# Predicted effects of mutations in a minibinder against the flagellar chaperone FliS

The target is FliS from *Sporosarcina*, a chaperone that holds flagellin subunits until they are exported. The binder is an 84-residue helical minibinder. Everything below is computed: a structure prediction model supplied the poses, and its score for the interface, not a laboratory assay, decided how each mutant was labelled.

Target sequence (FliS): MKKVDIHRAARRYKENDYTTLSSIEYVLRLIDECQHHVEFCQTAISADDRDALYESSAKAQQLLFELMATVNGRTLEGGRLTTFYIYLNQRLVEARLQKKSVPLQEVTGHLKEMKNAWEIARQKSRQQNFQSGWV

Starting binder sequence: MDEEEKRVLRRVASMLLEQIEELLRDDEETGGLSPEEVRILKEAREALERFLKNPDEPVDHSELMAFFKAQMIVSELEERRRRA

Here is the predicted structure of the unmutated complex.
């Protein structure tokens, strides 16, 4: 059985104390993977497949934990973000225990909003790198 | 941390405590938890109770990570209980 990779995620966060383009792209990848597993949870509920629901929700929870590890917890925005991930995790737990789609639909909507916010950050970082990095 | 974030954490902590109390109560009647699982739940309960008793103390990132780990452990044990 694989150990949880919490230490790897925490190390990556420490190495990227500043928001950089590569850090933003890493966060976007984690969000995309989390969205994928949340969608699988919906499929598992529809199929009445308890094992698939547990496996997919557990993978989504692990990705939320990795997302928390990317956060600069010393900032106000970082504190808001980590609290938000705890909320999303609770909704995942509720969906798994109750076999209900509504909490999963909420998580999906929030991940989409979060992805959009990080996409804006990526565009600003690209513009900043373009302006400063040419010379 | 602003007041809205504190309210979210307090609500989640209260839900976790209720779940932990139920798991520990069922274990006393049925013996369904290992000694290690009981120890982990009691440690989580103590930490969550301390959090709720100290609303003005700052919550750092490591405490939030521990909070999340408690959510994962409790949800796993609740699922196991429901399958039994």
């Amino acid at each position: 059985m694989k150990k949880v990779d919490i230490h790897r995620a925490a190390r990556r966060y420490k190495e990227n104390d500043y928001t950089t383009l590569s850090s933003i792209e890493y966060v976007l990848r984690l969000i995309d993977e989390c969205q994928h597993h949340v969608e699988f949870c919906q499929t598992a509920i529809s199929a009445d497949d308890r094992d698939a629901l547990y496996e997919s929700s557990a993978k989504a929870q692990q990705l939320l934990f990795e997302l928390m590890a990317t956060v600069n917890g010393r900032t106000l925005e970082g504190g808001r973000l980590t609290t938000f991930y705890i909320y999303l995790n609770q909704r995942l737990v509720e969906a798994r225990l109750q076999k209900k789609s509504v909490p999963l639909q909420e998580v999906t909507g929030h991940l989409k909003e979060m992805k959009n916010a990080w996409e804006i950050a990526r565009q600003k970082s690209r513009q900043q790198n373009f302006q400063s990095g040419w010379v | 941390m602003d007041e809205e974030e504190k309210r979210v954490l307090r609500r989640v902590a209260s839900m976790l405590l209720e779940q932990i109390e139920e798991l520990l109560r069922d274990d006393e009647e049925t013996g369904g938890l290992s000694p290690e699982e009981v120890r982990i739940l009691k440690e989580a309960r103590e930490a969550l109770e301390r959090f709720l008793k100290n609303p003005d103390e700052p919550v750092d990132h490591s405490e939030l990570m521990a909070f999340f780990k408690a959510q994962m452990i409790v949800s796993e044990l609740e699922e196991r209980r429901r399958r039994a």

The starting design sits on the target's helices with two of its own, helix 1 and helix 3. On helix 1, V8, L9 and V12 form a greasy strip against the target's T83, I86 and Y87, with M15 further along by Q90 and E94. Near the start of that helix, E5 pairs with the target's R80. Helix 3 carries more of the interface. Its F68 lies among the target's L64, F65, M68, Y85, I86 and N89, while Q71 hydrogen-bonds to N89, Q90 and the backbone of I86. Towards its end, S75 hydrogen-bonds to R96 and R83 forms a salt bridge with D51.

## L9T

L9, on helix 1, packed against the target's T83 and I86. The mutation put a shorter, partly polar threonine there. The mutant came out far behind in the prediction, so the parent sequence stayed as it was. The model could not place T9 with confidence, so its contacts are unknown. A likely reason is that threonine offers less greasy surface to I86.

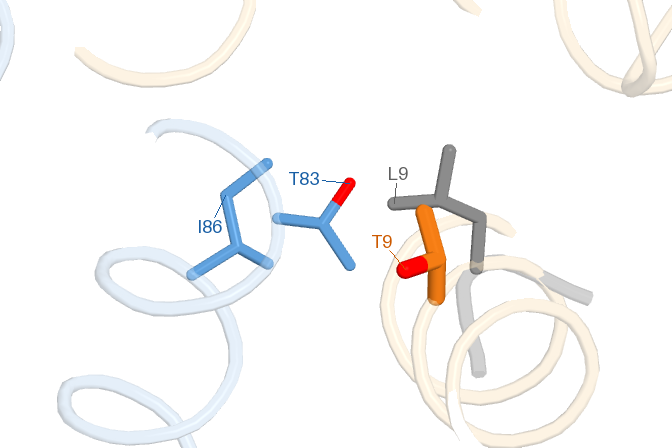
Close-up of L9T, with the old side chain in gray, the new one in orange and the target's T83 and I86 in blue. Throughout, dashed lines are the polar contacts of just the one model drawn; a bond that most other predictions lack is treated as absent in the text.

## Q71N and R82Y

This mutant carried two mutations on helix 3. Q71 hydrogen-bonded to the target's N89, Q90 and the backbone of I86; R82 packed on L97. Asparagine keeps glutamine's amide but is one carbon shorter, while tyrosine swaps a positive charge for an aromatic ring. Together they were predicted to weaken binding severely, and the parent sequence was kept. Neither new side chain was placed confidently. Asparagine's shorter reach may have cost hydrogen bonds, but the pair cannot be separated here.

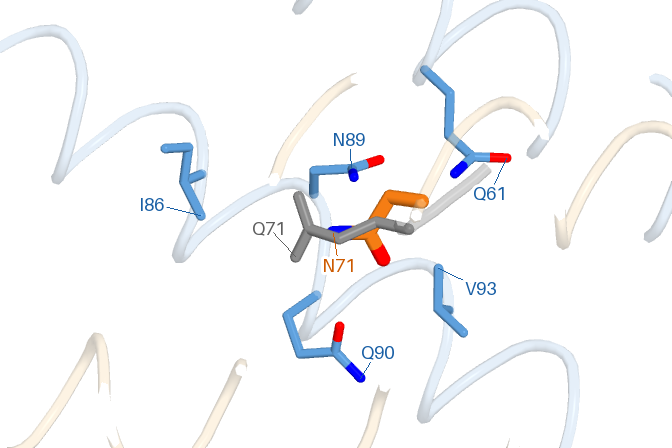
Close-up of Q71N, with the target's Q61, I86, N89, Q90 and V93.

## M65Q

M65, on helix 3, packed on the target's F65 and M68. Glutamine is similar in length but polar. The predicted effect was neutral, and the parent sequence did not change. Q65 still packed on M68 but no longer on F65. The modelled interface apparently does not depend on that lost contact.

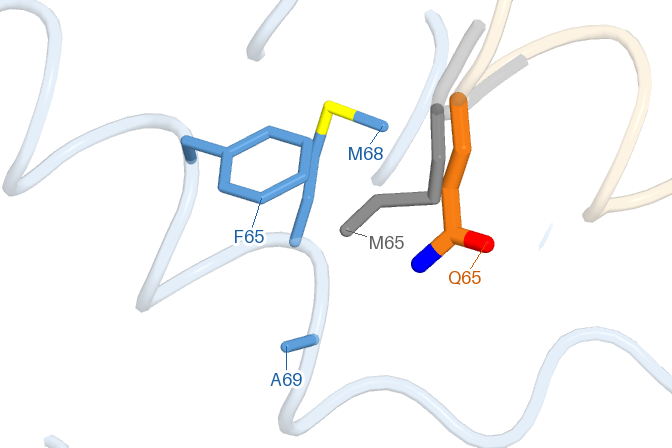
Close-up of M65Q, with the target's F65, M68 and A69.

## S75T

S75, on helix 3, hydrogen-bonded to the target's R96. Threonine keeps the hydroxyl and adds a methyl group. This mutant was predicted to bind worse, and it was not carried forward. T75 packed on the target's Y54 instead, and the bond to R96 was gone. Nearby, the binder's E76 gained a hydrogen bond to Y54, while R82 came close to R50, which has the same charge. Losing the polar contact with R96 is a plausible cause.

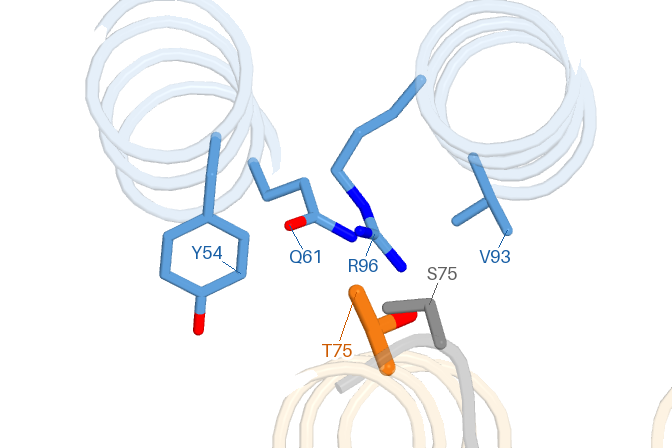
Close-up of S75T, with the target's Y54, Q61, V93 and R96.

## E5D

E5, near the start of helix 1, packed on the target's R80 and T83 and formed a salt bridge with R80. Aspartate has the same charge on a shorter side chain. The mutant came out ahead in the prediction, and E5D became part of the parent sequence. D5 still packed on R80 and T83, but its salt bridge was no longer seen, and the binder's R82 now sat near R50. These contacts do not explain the gain.

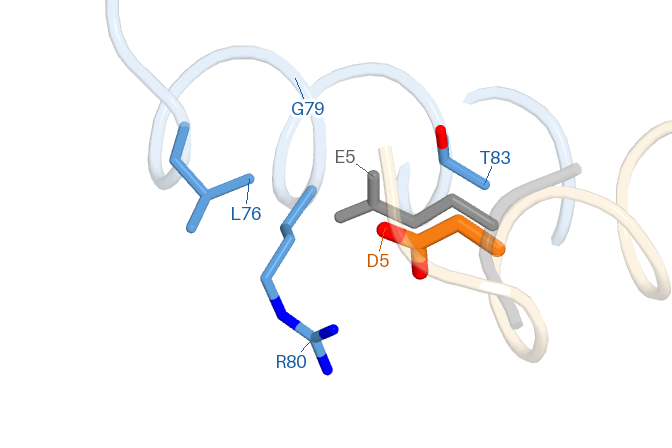
Close-up of E5D, with the target's L76, G79, R80 and T83.

## D2N

In the new parent sequence, D2, in the loop before helix 1, formed a salt bridge with the target's R80. Asparagine is nearly the same size but uncharged. The prediction showed no real difference, so D2 stayed. N2 kept only a marginal contact with R80. The salt bridge probably contributes little to the predicted binding.

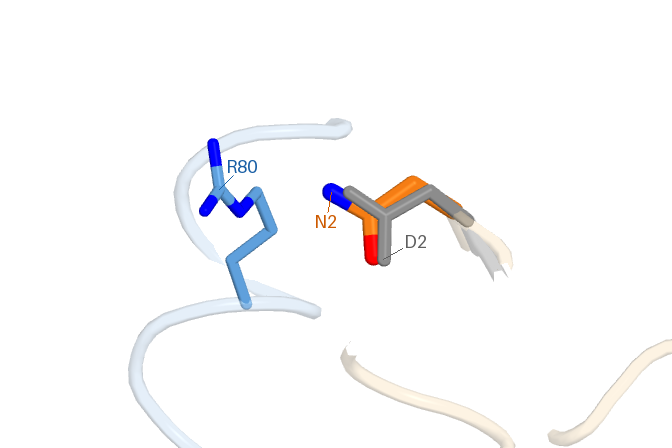
Close-up of D2N, with the target's R80.

## L9F

L9 still packed on the target's T83 and I86, and this mutation replaced it with a larger, aromatic side chain. The mutant was predicted to bind much more weakly and was dropped. F9 kept I86 but lost T83. Its neighbors suffered too: V8 lost its contact with T83, and V12 lost I86. The ring is probably too bulky for the space leucine fills.

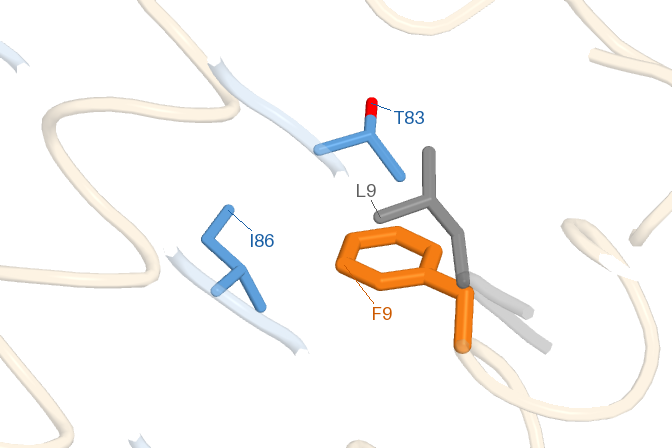
Close-up of L9F, with the target's T83 and I86.

## L9R

Here the same leucine, packed on the target's T83 and I86, gave way to a long, positively charged arginine. The predicted effect was strongly negative, and the parent sequence was unchanged. R9 had no reliable position in the model. A charge is likely to be a poor replacement for a greasy side chain facing I86.

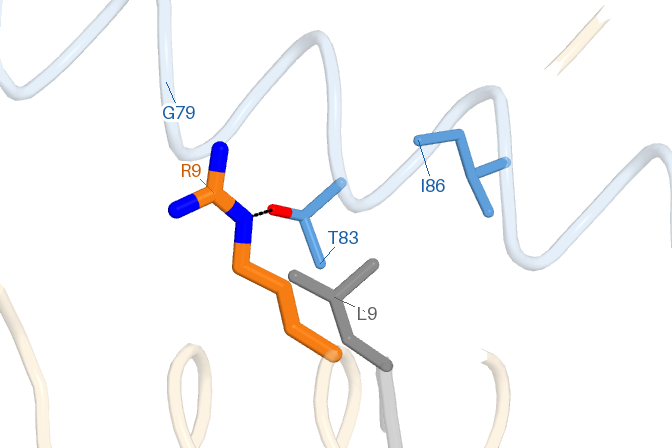
Close-up of L9R, with the target's G79, T83 and I86.

## M65D

M65 packed on the target's F65 and M68, and aspartate is both shorter and negatively charged. The mutant scored level with the parent sequence, which was retained. D65 made no steady contact with the target. Elsewhere the picture was mixed. The binder's R11 formed a salt bridge with E94 but came near R91, and S75 hydrogen-bonded to Q61. Meanwhile D2 lost its salt bridge with R80, and F68 lost Y85 and I86. These changes may offset one another.

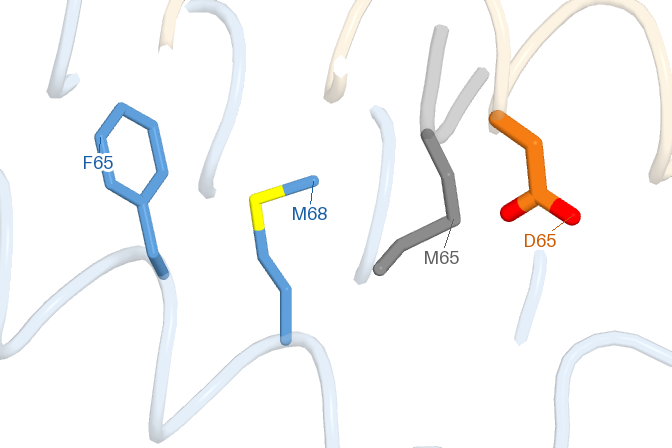
Close-up of M65D, with the target's F65 and M68.

## Q71V

Q71 hydrogen-bonded to the target's N89, Q90 and the backbone of I86, and also packed on N89. Valine is shorter and cannot hydrogen-bond through its side chain. The mutant fell far behind in the prediction, and glutamine was kept. V71 packed on N89 and Q90, but the hydrogen bonds were gone, and the binder's M72 lost its contact with F65. Packing alone probably cannot replace glutamine's polar contacts.

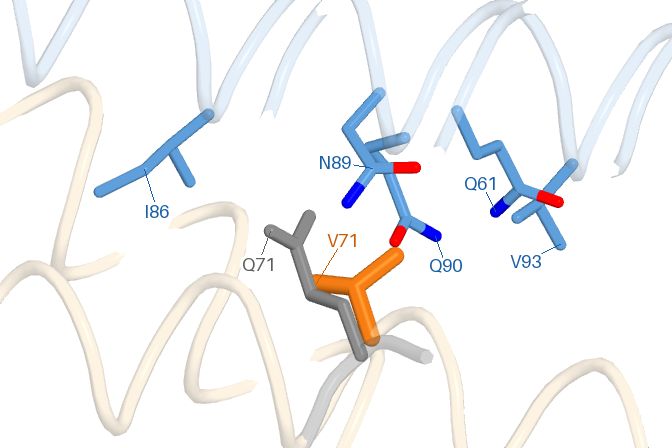
Close-up of Q71V, with the target's Q61, I86, N89, Q90 and V93.

## E79Y

E79, near the end of helix 3, packed on the target's Y54. Tyrosine removes the negative charge and adds a ring with a hydroxyl. Predicted binding was essentially unchanged, and E79 remained. Y79 still packed on Y54 and added hydrogen bonds to D51 and the backbone of R50, while the binder's R82 moved away from R50. On contacts alone this looks like an improvement, so they do not explain the flat result.

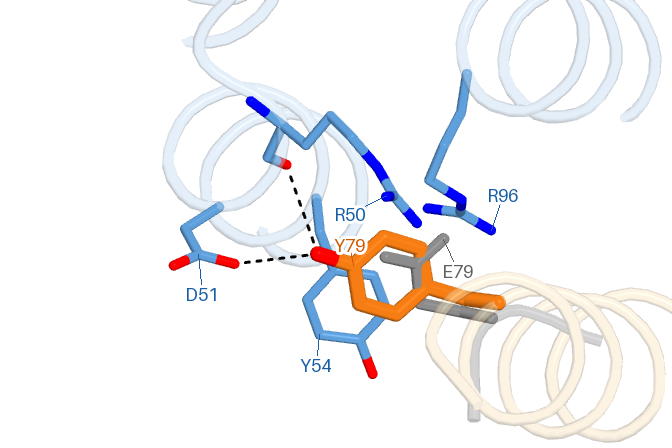
Close-up of E79Y, with the target's R50, D51, Y54 and R96.

## L9Q

Glutamine is about as long as leucine but polar, and it was placed at position 9, where leucine packed on the target's T83 and I86. The mutant was predicted to bind far worse, leaving the parent sequence intact. The model gave Q9 no dependable placement. Its polar amide is probably unsuited to a greasy contact.

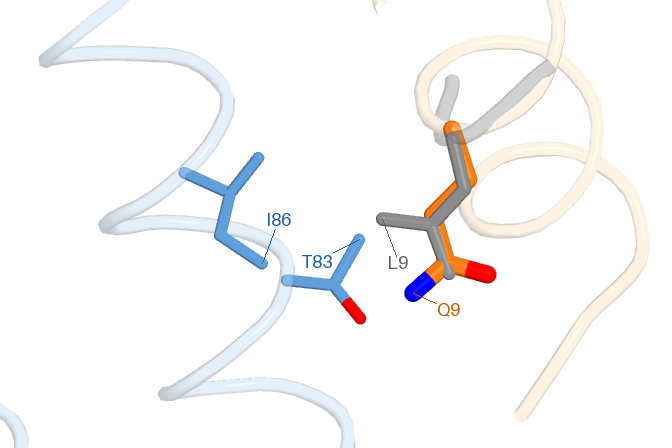
Close-up of L9Q, with the variant laid onto the earlier design's pose and the target's T83 and I86 shown.

## S75D

S75 hydrogen-bonded to the target's R96, and aspartate brings a negative charge to that spot. This mutation was predicted to strengthen binding, and it joined E5D in the parent sequence. D75 packed on R96, formed a salt bridge with it and hydrogen-bonded to Q61. The binder's H61 also gained a hydrogen bond to the backbone of M68. There were costs: F67 lost I86, F68 lost Y85, Q71 lost its bond to the backbone of I86, and E79 came near the like-charged D51. The opposite charges of D75 and R96 are the likeliest source of the gain.

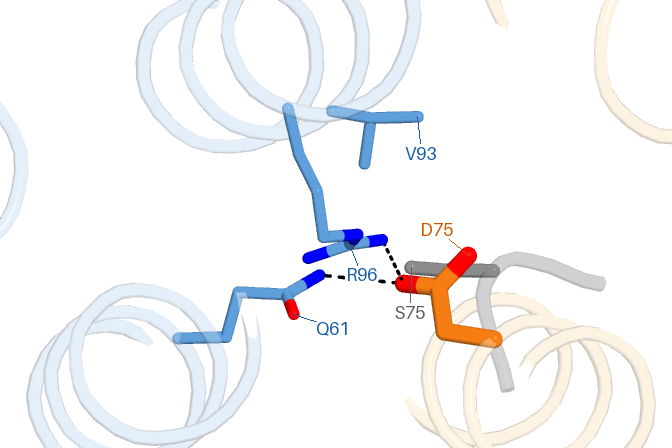
Close-up of S75D, with the target's Q61, V93 and R96.

## V8I and E18K

Both mutations are on helix 1. V8 packed on the target's T83 and Y87, and isoleucine adds one carbon to it. E18 had no steady contact with the target, and lysine reverses its charge. The pair was predicted to bind better, and both were carried forward. I8 touched the same two residues, and K18 still touched nothing steadily. Isoleucine's extra greasy surface may help, but the two mutations were never tested apart.

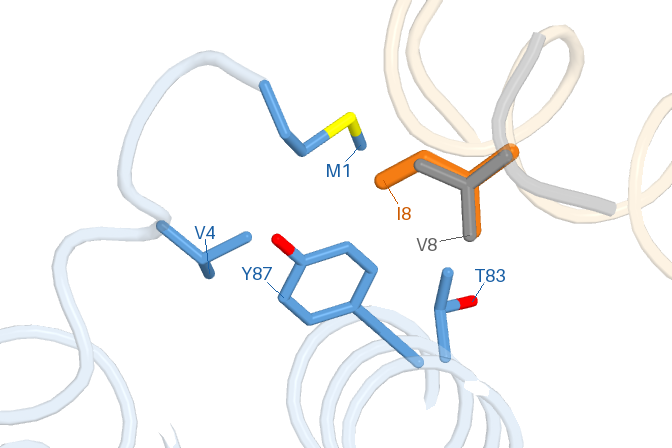
Close-up of V8I, with the target's M1, V4, T83 and Y87.

## H61Q

In the current parent sequence H61, at the start of helix 3, hydrogen-bonded to the backbone of the target's M68 and packed on G73 and T82. Glutamine is polar but has no ring. The mutant came out behind in the prediction, and histidine stayed. Q61 kept the bond to M68's backbone, gained one to T82 and still packed on T82, but it lost G73. The missing ring may be what costs it.

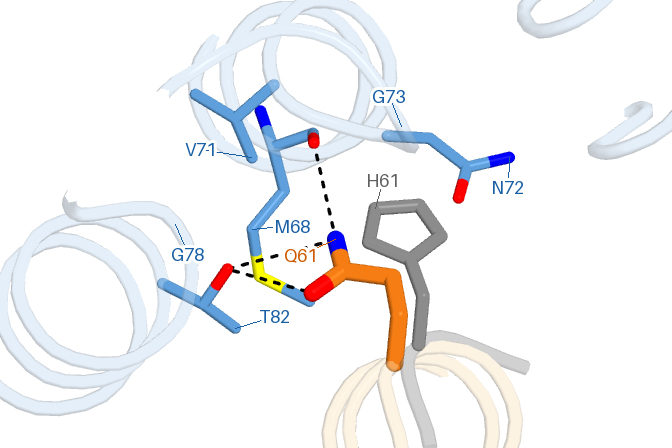
Close-up of H61Q, with the target's M68, V71, N72, G73, G78 and T82.

## M15A

M15, on helix 1, packed on the target's Q90. Alanine removes most of the side chain. The model saw no meaningful change, and methionine was kept. A15 scarcely reached Q90, which suggests that this contact adds little to the predicted binding.

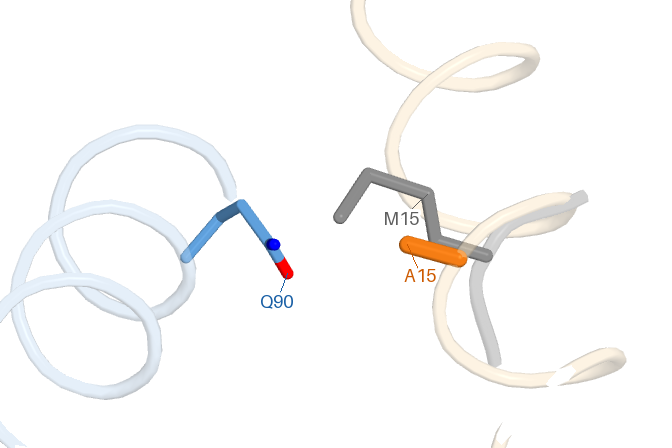
Close-up of M15A, with the target's Q90.

## H61F

H61 still combined its hydrogen bond to the backbone of the target's M68 with packing on G73 and T82. Phenylalanine keeps a ring but cannot make that bond. The predicted loss was large, and histidine was retained. F61 packed on G73 and T82 as before, without the bond to M68. Losing that polar contact is the likely reason.

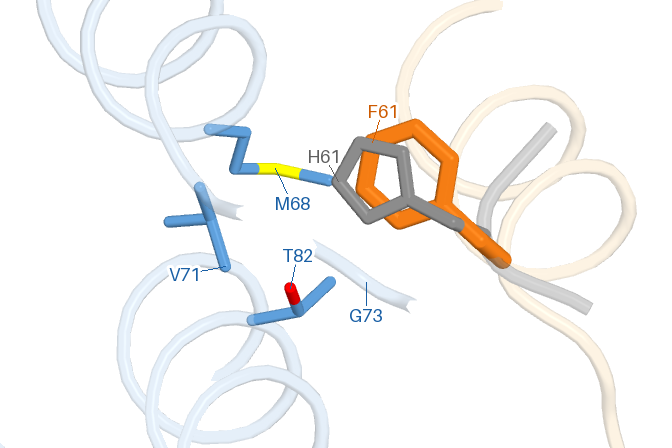
Close-up of H61F, with the target's M68, V71, G73 and T82.

## The best design

The best design carries E5D, V8I, E18K and S75D, and it is predicted to bind far better than the starting design.

Final binder sequence: MDEEDKRILRRVASMLLKQIEELLRDDEETGGLSPEEVRILKEAREALERFLKNPDEPVDHSELMAFFKAQMIVDELEERRRRA

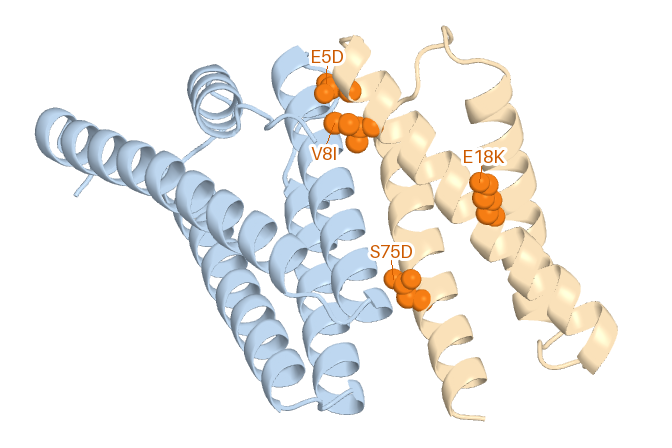
The whole final complex, with the target in pale blue, the binder in pale orange and the side chains that differ from the start as orange spheres.

## What this target wants from a binder

The predictions favor a greasy strip on helix 1 facing the target's T83, I86 and Y87. Position 9 is the strictest: leucine held its place against a smaller, a larger, a charged and a polar replacement. Isoleucine at position 8 fits the same strip, though its benefit cannot be separated from that of E18K.

On helix 3, the target's R96 favors an acidic partner: aspartate at 75 was predicted to beat serine, while threonine fell behind. Position 61 favors histidine, which pairs a ring with a hydrogen bond to the backbone of M68; substitutes that kept only one of these did worse. Glutamine is favored at 71, where valine failed badly and asparagine did too, though only alongside R82Y. Those tests came before S75D, and in the final model Q71 merely packs on V93, so its role there is less certain.

Near R80, aspartate at position 5 was preferred to glutamate for reasons the contacts do not show. Positions 2, 15, 65 and 79 tolerated the changes tried, which makes them reasonable places to adjust other properties. What to avoid is bulk, charge or polarity at position 9, and the loss of polar contacts at 61, 71 and 75. Added contacts are no guarantee either: E79Y gained hydrogen bonds without any predicted benefit.